# Reading a nanobody interface on the ribonuclease P protein component, one mutation at a time

The surface in question is a mixed patch: an oily floor of strand and loop side chains, a flexible loop rich in proline and charge, and the flank of a helix carrying both arginines and acids. It belongs to the ribonuclease P protein component from Pseudomonadota, a small basic protein that helps the enzyme's RNA process tRNA precursors. The binder is a nanobody, so three short loops (CDR1, CDR2 and CDR3) do most of the reaching.

Target: MDRLRQRADFVAVANGARASSPAFVLQGRARDDDGPIRVGFTVTKKNGTATERNRIRRRLRALIQRLDVIPMRPHHDYVLVGRRDALTRDFAAMLDDLRTALRRLDRQPAKSGRSQNNIKSGGNRN

Starting nanobody: QVQLVESGGGLVQVGGSLRLSCVVSGSVSFAGTIGWYRQAPGKRREMVADITGFGTTKYAGSVKGRFTISRDNAKKTSYLQMNNVKPEDTGVYYCRLFTLSSYWGQGTQVTVSS

Here is the predicted structure of the unmutated complex.
């Protein structure tokens, strides 16, 4: 399992499927290649001080390390978007949240990573 | 020690059916996605079907409607039912268990004859 690193890939995943939970939002996107599962982590400045954001990232990375028994789809990129609740939420509860979020994504059709919104001019959908 | 052992391969006539099995043993959770892949001589290994731990399936276009993947979590086993087989289905079939570490089986040969 590799880390997602490129900004363009994070943008693509953000346009894919998503499932919210108290401590994070899980985003997922299928890729067209045979490469490994890649996981990225994002914590915006709104969620705390630099120290708090680093703690959120650490707790979310630990969550992924405990996922050896939780299904992820092959050839997918995933991003965990951290929320402040990840600072203090019980770790076992966060694991259950992640299982639930993965199940929700599994039930959704895979989306391409491209934005559908190009709604600019005229009559588009919103 | 994790082992994936495929079985059920062999010779099958065009239009016939064959069922492959993949048994997973050892110190590993069977909660991950199981995939079936195949490799024909001179070609790259390609995905045939996979099934998540939640039971959601996906198929390559070339086999959709003809092959069915399933899993029995209690037996740590995945099945690939191959119906209406074609010459292009000939190859070595591998199962793969997706965890944080990816595990492959040794493969089982399927040969489709006219």

Binder numbers simply count along the chain shown; they are not an antibody numbering scheme. On the target, the oily floor includes M1, I37, V39 and I64, the loop runs from D68 to H75, and the helix flank includes R99, L102, R103 and D106. D34 adds a separate negative spot.

Everything below is computed, not measured: a structure prediction model supplies the poses, and its view of the interface, not a lab assay, decides how each variant fares. For the starting design, the model doesn't settle on a placement it trusts, so there are no dependable contacts to quote. That design is the first template.

## CDR2 and CDR3, facing the helix and the loop

Scored G to E at position 53. Verdict: neutral, as a prediction. The mutation swaps the smallest residue in CDR2 for a long, negatively charged one. Neither version has a trustworthy pose, so nothing shows what E53 would touch, and the contacts can't explain the flat result. The template keeps G53.

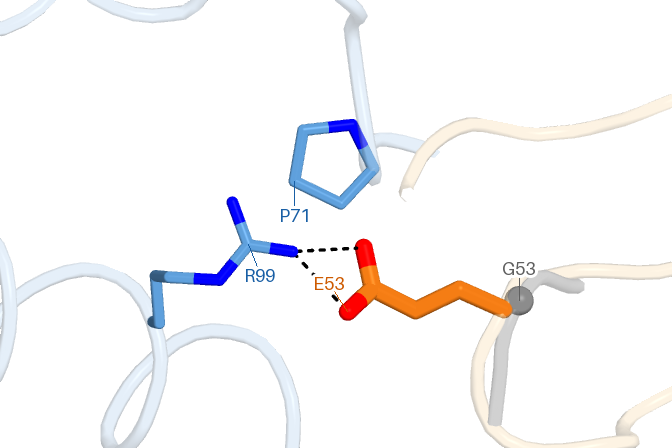
G to E at position 53, with the old side chain in gray, the new one in orange and target residues P71 and R99 in blue. Here and below, any dashes link polar atoms that lie close in one sampled model; a bond that most other predictions lack is treated as absent in the text.

Next, T to H at position 99, in CDR3. It passes QC, and the predicted affinity flag is flat. Histidine is larger than threonine and brings an aromatic ring, but the placement is unreliable before and after, so its effect on any contact is unknown. T99 stays in the template.

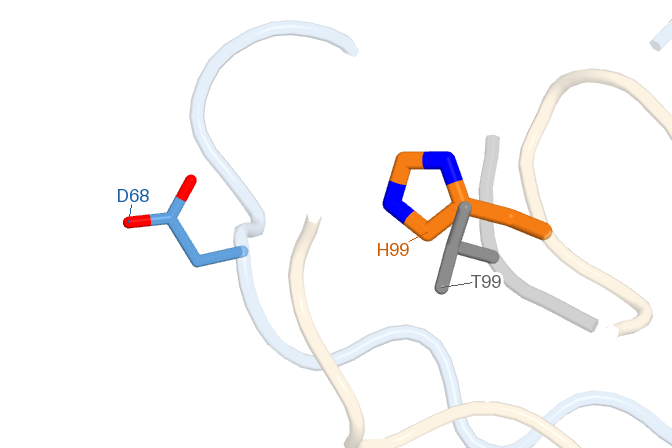
T to H at position 99, drawn with target residue D68.

As a variant of the template, T to D at position 56 is a weaker binder of the target, by prediction. This CDR2 mutation trades a small, neutral hydroxyl side chain for a negative charge. The model again offers no dependable pose, so the loss has no visible contact behind it. The template keeps T56.

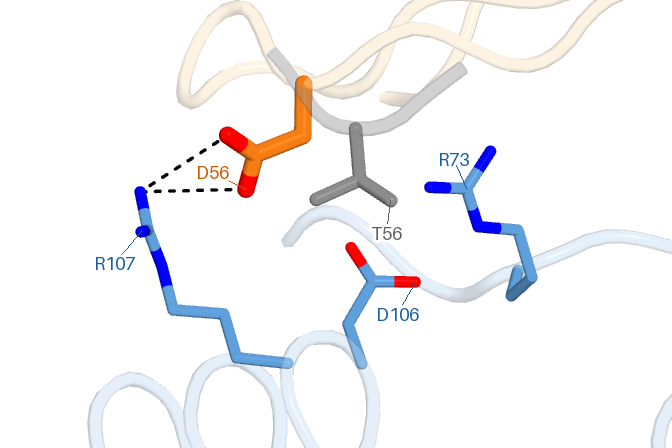
T to D at position 56, drawn with target residues R73, D106 and R107.

F to L at position 54, T to F at position 57, F to Y at position 98 and L to I at position 100, made together, are a predicted loss for binding. The first two sit in CDR2, the others in CDR3. F54 loses its ring, position 57 gains one, F98 gains a hydroxyl, and L100 changes shape while staying oily. With four mutations at once and no reliable pose on either side, the loss can't be pinned on any one of them. None is carried forward.

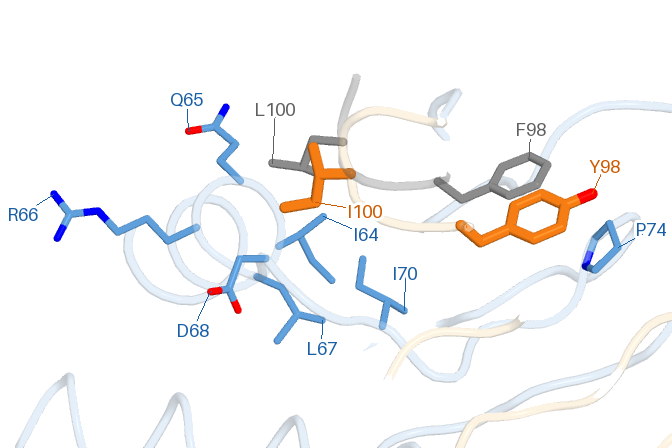
L to I at position 100 and F to Y at position 98, drawn with target residues I64, Q65, R66, L67, D68, I70 and P74.

Scored T to Y at position 56. Verdict: a loss, as predicted. Here the small side chain gives way to a big aromatic one that still has a hydroxyl. Together with the aspartate variant, this says that neither added charge nor added bulk helps at position 56 in this template. Without a settled pose, the reason stays open. T56 remains.

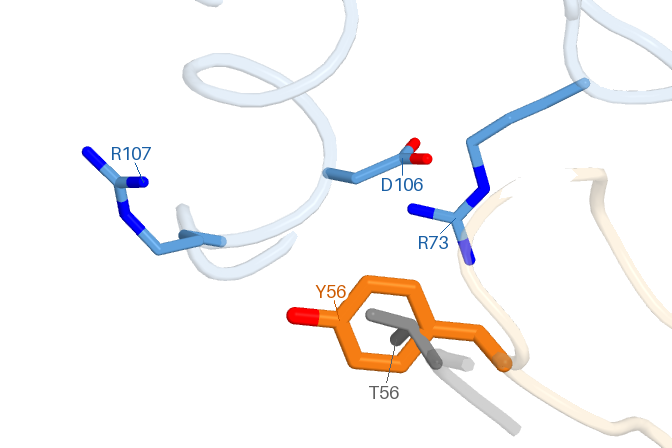
T to Y at position 56, drawn with target residues R73, D106 and R107.

## CDR1 and CDR2, around the central loop

Next, I to V at position 34, at the end of CDR1. QC is passed, and the predicted affinity flag is flat. Valine is just a slightly smaller oily side chain, so a small effect is unsurprising, though no trusted contacts are available to check that. The template keeps I34.

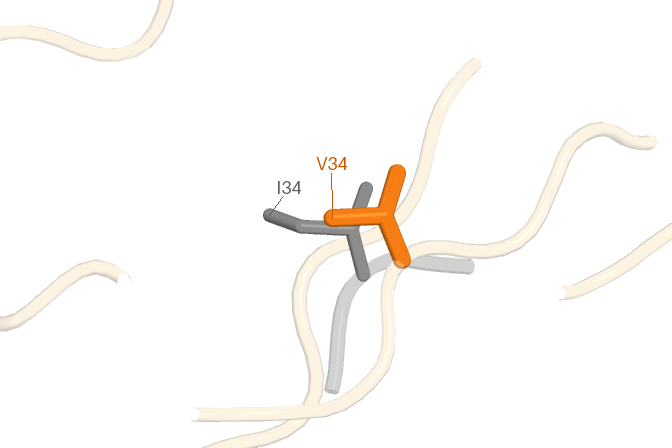
I to V at position 34, with no target residue close enough to be drawn.

As a variant of the template, the combination of T to P at position 33, T to S at position 52, F to R at position 54 and T to A at position 56 is a weaker predicted binder of the target. It stiffens CDR1 with a proline and, in CDR2, trims one threonine to serine, replaces an aromatic ring with a positive charge, and removes a hydroxyl. No pose is reliable enough to divide the blame, so the result says only that the set fails as a set. The template is unchanged.

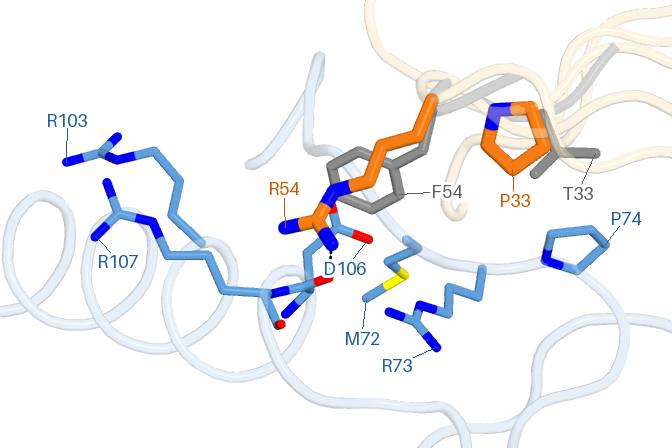
F to R at position 54 and T to P at position 33, with the old binder laid onto the new pose and target residues M72, R73, P74, R103, D106 and R107 drawn.

F to G at position 54 is a loss for binding, by prediction. This one is a single mutation, so the result does belong to position 54: taking the whole aromatic side chain away from CDR2 costs something. A likely reason is the loss of oily surface, but with no dependable pose, it isn't clear what that surface was touching. F54 stays.

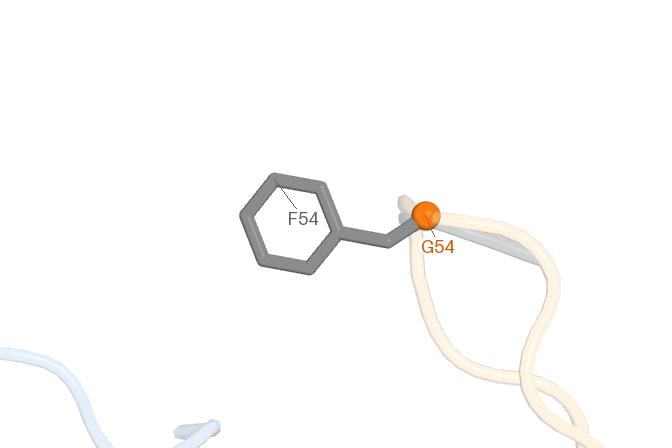
F to G at position 54, with the old binder laid onto the new pose and no target residue close enough to be drawn.

Scored T to E at position 33. Verdict: a predicted loss. In CDR1, a small neutral side chain becomes a longer, negatively charged one. The target is rich in arginine, so an acid might look attractive on paper, yet the prediction goes the other way. No trusted contacts are there to say why. The template keeps T33.

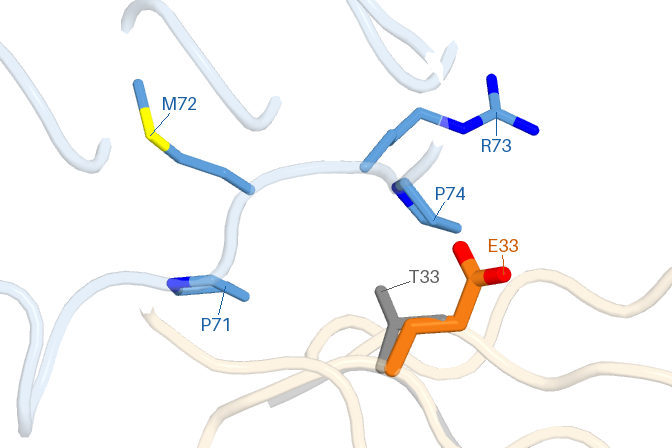
T to E at position 33, drawn with target residues P71, M72, R73 and P74.

Next, T to S at position 52, in CDR2. QC is passed, and the predicted affinity flag is up. Before the mutation there is no reliable pose; after it, the model shows S52 hydrogen bonding to D106 on the target's helix. Both residues carry a hydroxyl, so the smaller size of serine may be what lets it fit there. The same mutation appeared in the four-part CDR1 and CDR2 set that did worse, so its benefit evidently depends on its neighbors. S52 enters the template, and from here there are contacts to compare.

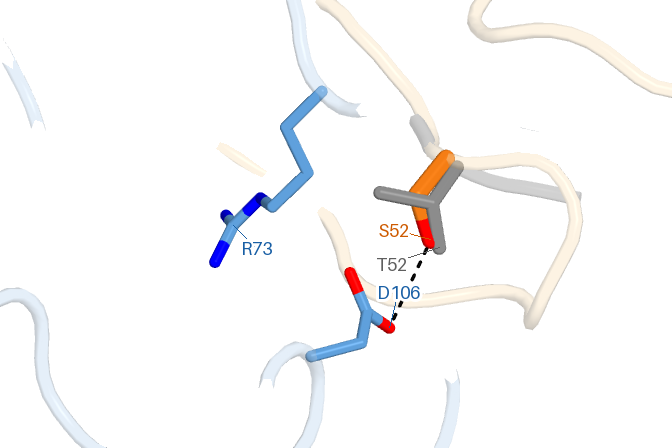
T to S at position 52, drawn with target residues R73 and D106.

## CDR3, over D34 and the oily floor

As a variant of the new template, R to M at position 96 is a weaker binder of the target, by prediction. In the template, R96 forms a salt bridge with the target's D34. M96 has no charge to offer and makes only slight contact with P74. The surroundings change too: Y37 gains a hydrogen bond to H75, the backbone of T56 gains one to R73, and F98 now rests on I37, while S29 loses its contacts with D68 and F54 loses R99. The lost charge pairing is the simplest explanation, though not the only change. R96 stays.

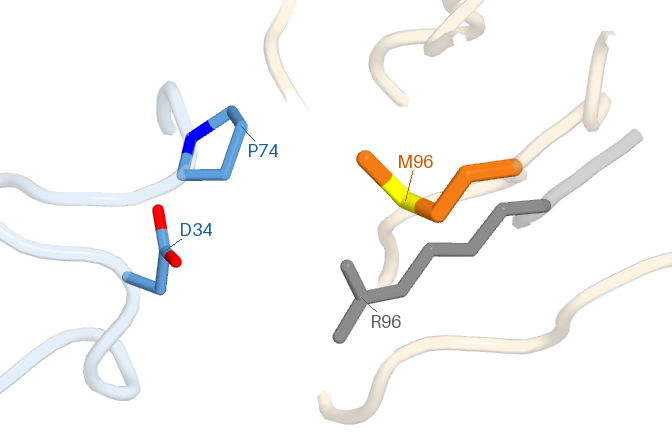
R to M at position 96, drawn with target residues D34 and P74.

L to W at position 100 is a large predicted gain for binding. L100 touches M1 and L67. W100 keeps M1, gives up L67, and spreads over I37, V39, I64 and M72 as well. A large aromatic side chain plausibly suits this oily floor because it can cover more of it. The gain comes even though R96 loses its salt bridge with D34. W100 enters the template.

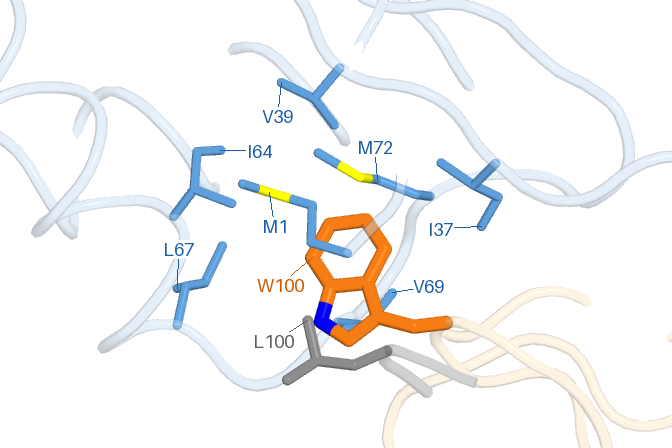
L to W at position 100, drawn with target residues M1, I37, V39, I64, L67, V69 and M72.

Scored F to T at position 98. Verdict: a large loss, as predicted. F98 lies against P74; T98 touches both P74 and I37, and the whole pose shifts. On paper the new pose even looks richer, with T33 hydrogen bonding to the backbone of M72, D50 forming a salt bridge with R73, and the T56 backbone hydrogen bonding to R73. The listed contacts therefore don't explain the drop. F98 stays.

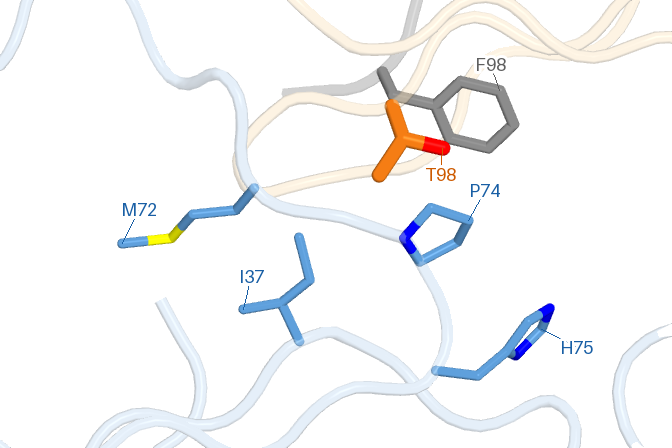
F to T at position 98, drawn with target residues I37, M72, P74 and H75.

Next, W to Y at position 100. QC is passed, but the predicted affinity flag is sharply down. Y100 keeps M1, picks up L67 and hydrogen bonds to the backbone of I64, but it no longer packs against I37, V39, I64 or M72. Tyrosine is aromatic too, so a ring alone seems not to be enough; its smaller, more polar side chain covers less of the oily floor. W100 stays.

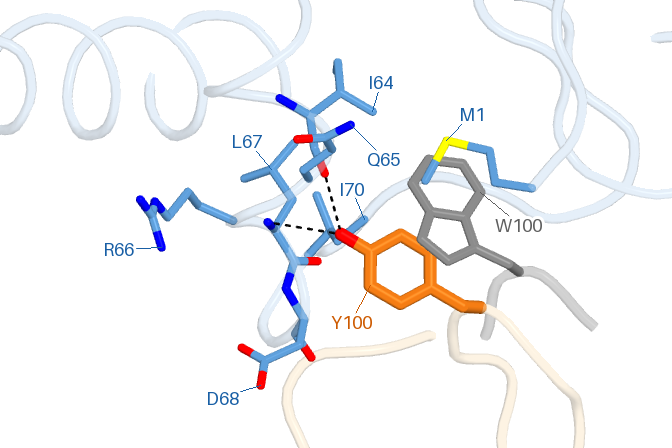
W to Y at position 100, drawn with target residues M1, I64, Q65, R66, L67, D68 and I70.

As a variant of the template, W to Q at position 100 is a far weaker predicted binder of the target. The pose shifts, and Q100 touches M1, Q65 and L67, with a backbone-to-backbone hydrogen bond to M1 and a side-chain hydrogen bond to the backbone of I64. Those polar contacts apparently don't make up for the lost oily coverage. The template still carries W100.

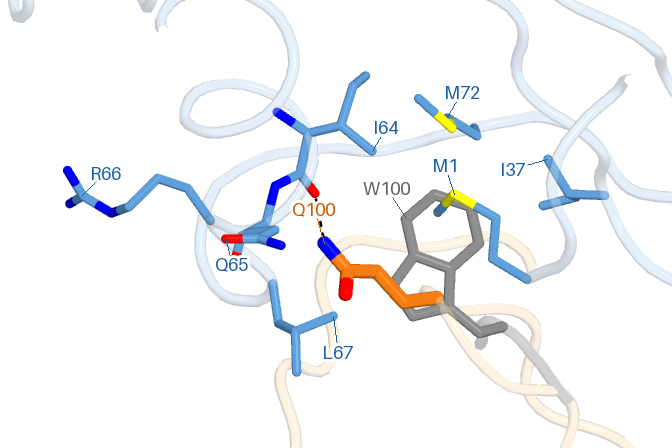
W to Q at position 100, drawn with target residues M1, I37, I64, Q65, R66, L67 and M72.

## CDR2 and CDR3 together, around R73

G to N at position 53, K to R at position 58, F to T at position 98 and S to R at position 101, made together, are a predicted gain for binding. N53 packs against V69 and P71, where G53 made only slight contact with P71. R58 lies along R73, a contact K58 lacked, despite the two like charges. T98 touches I37 and P74, while R101, like S101, has no steady contact. The pose shifts: A31 gains a backbone-to-backbone hydrogen bond with I70, and T33 packs against R73 and hydrogen bonds to the backbone of M72. F to T at position 98 was a large loss alone, so its effect depends on context, and no single mutation here can claim the gain. All four enter the template.

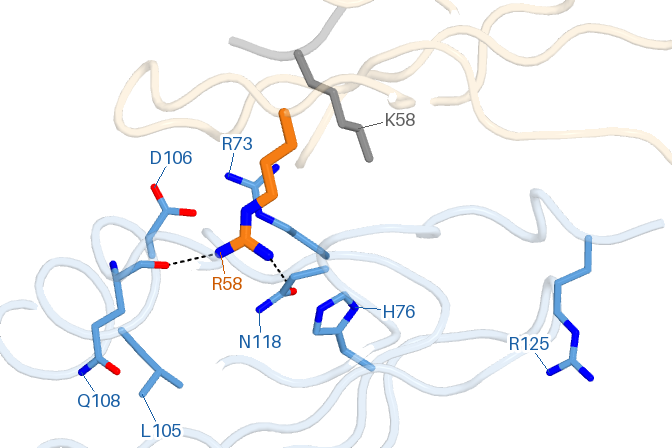
K to R at position 58, drawn with target residues R73, H76, L105, D106, Q108, N118 and R125.

That variant is the best design overall, predicted to be far better than the start, with a moderately confident interface.

Best design: QVQLVESGGGLVQVGGSLRLSCVVSGSVSFAGTIGWYRQAPGKRREMVADISNFGTTRYAGSVKGRFTISRDNAKKTSYLQMNNVKPEDTGVYYCRLTTWRSYWGQGTQVTVSS

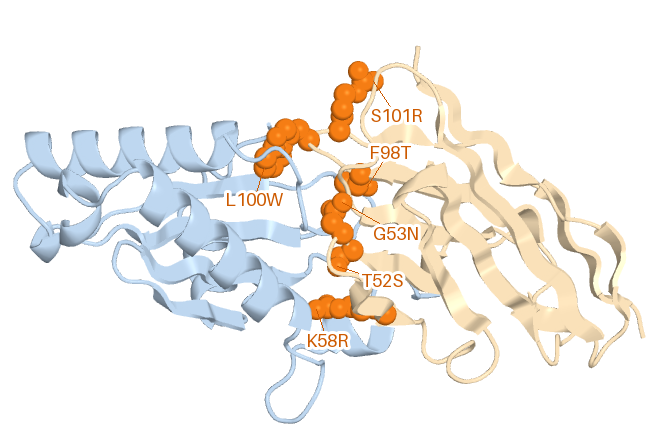
The whole final complex, with the target in pale blue, the binder in pale orange and the side chains that differ from the start as orange spheres.

## What this surface wants from a binder

The predictions favor a large, oily aromatic at position 100 above all. Tryptophan covers M1, I37, V39, I64, I70 and M72 in the final model, and leucine, tyrosine and glutamine all do clearly worse there.

In CDR2, they favor a small hydroxyl at position 52, near D106, and an aromatic at position 54, where F54 packs against P71, L102, R103 and D106. Position 56 is best left as threonine, which bonds to both R73 and D106; aspartate and tyrosine each do worse. In CDR1, T33 is worth keeping over glutamate.

Charge helps when it is matched. D50 pairs with R73, and R45 pairs with D34. R96 is preferred to methionine, and in the final model it hydrogen bonds to the backbone of D34 and G35.

Some lessons stay conditional. Threonine at position 98 is favored only alongside the other three mutations of its set, and the separate value of N53, R58 and R101 is untested. What the predictions advise against is clearer: shrinking or polarizing position 100, stripping the ring from position 54, and adding an acid at position 33 or 56 in the hope of catching an arginine.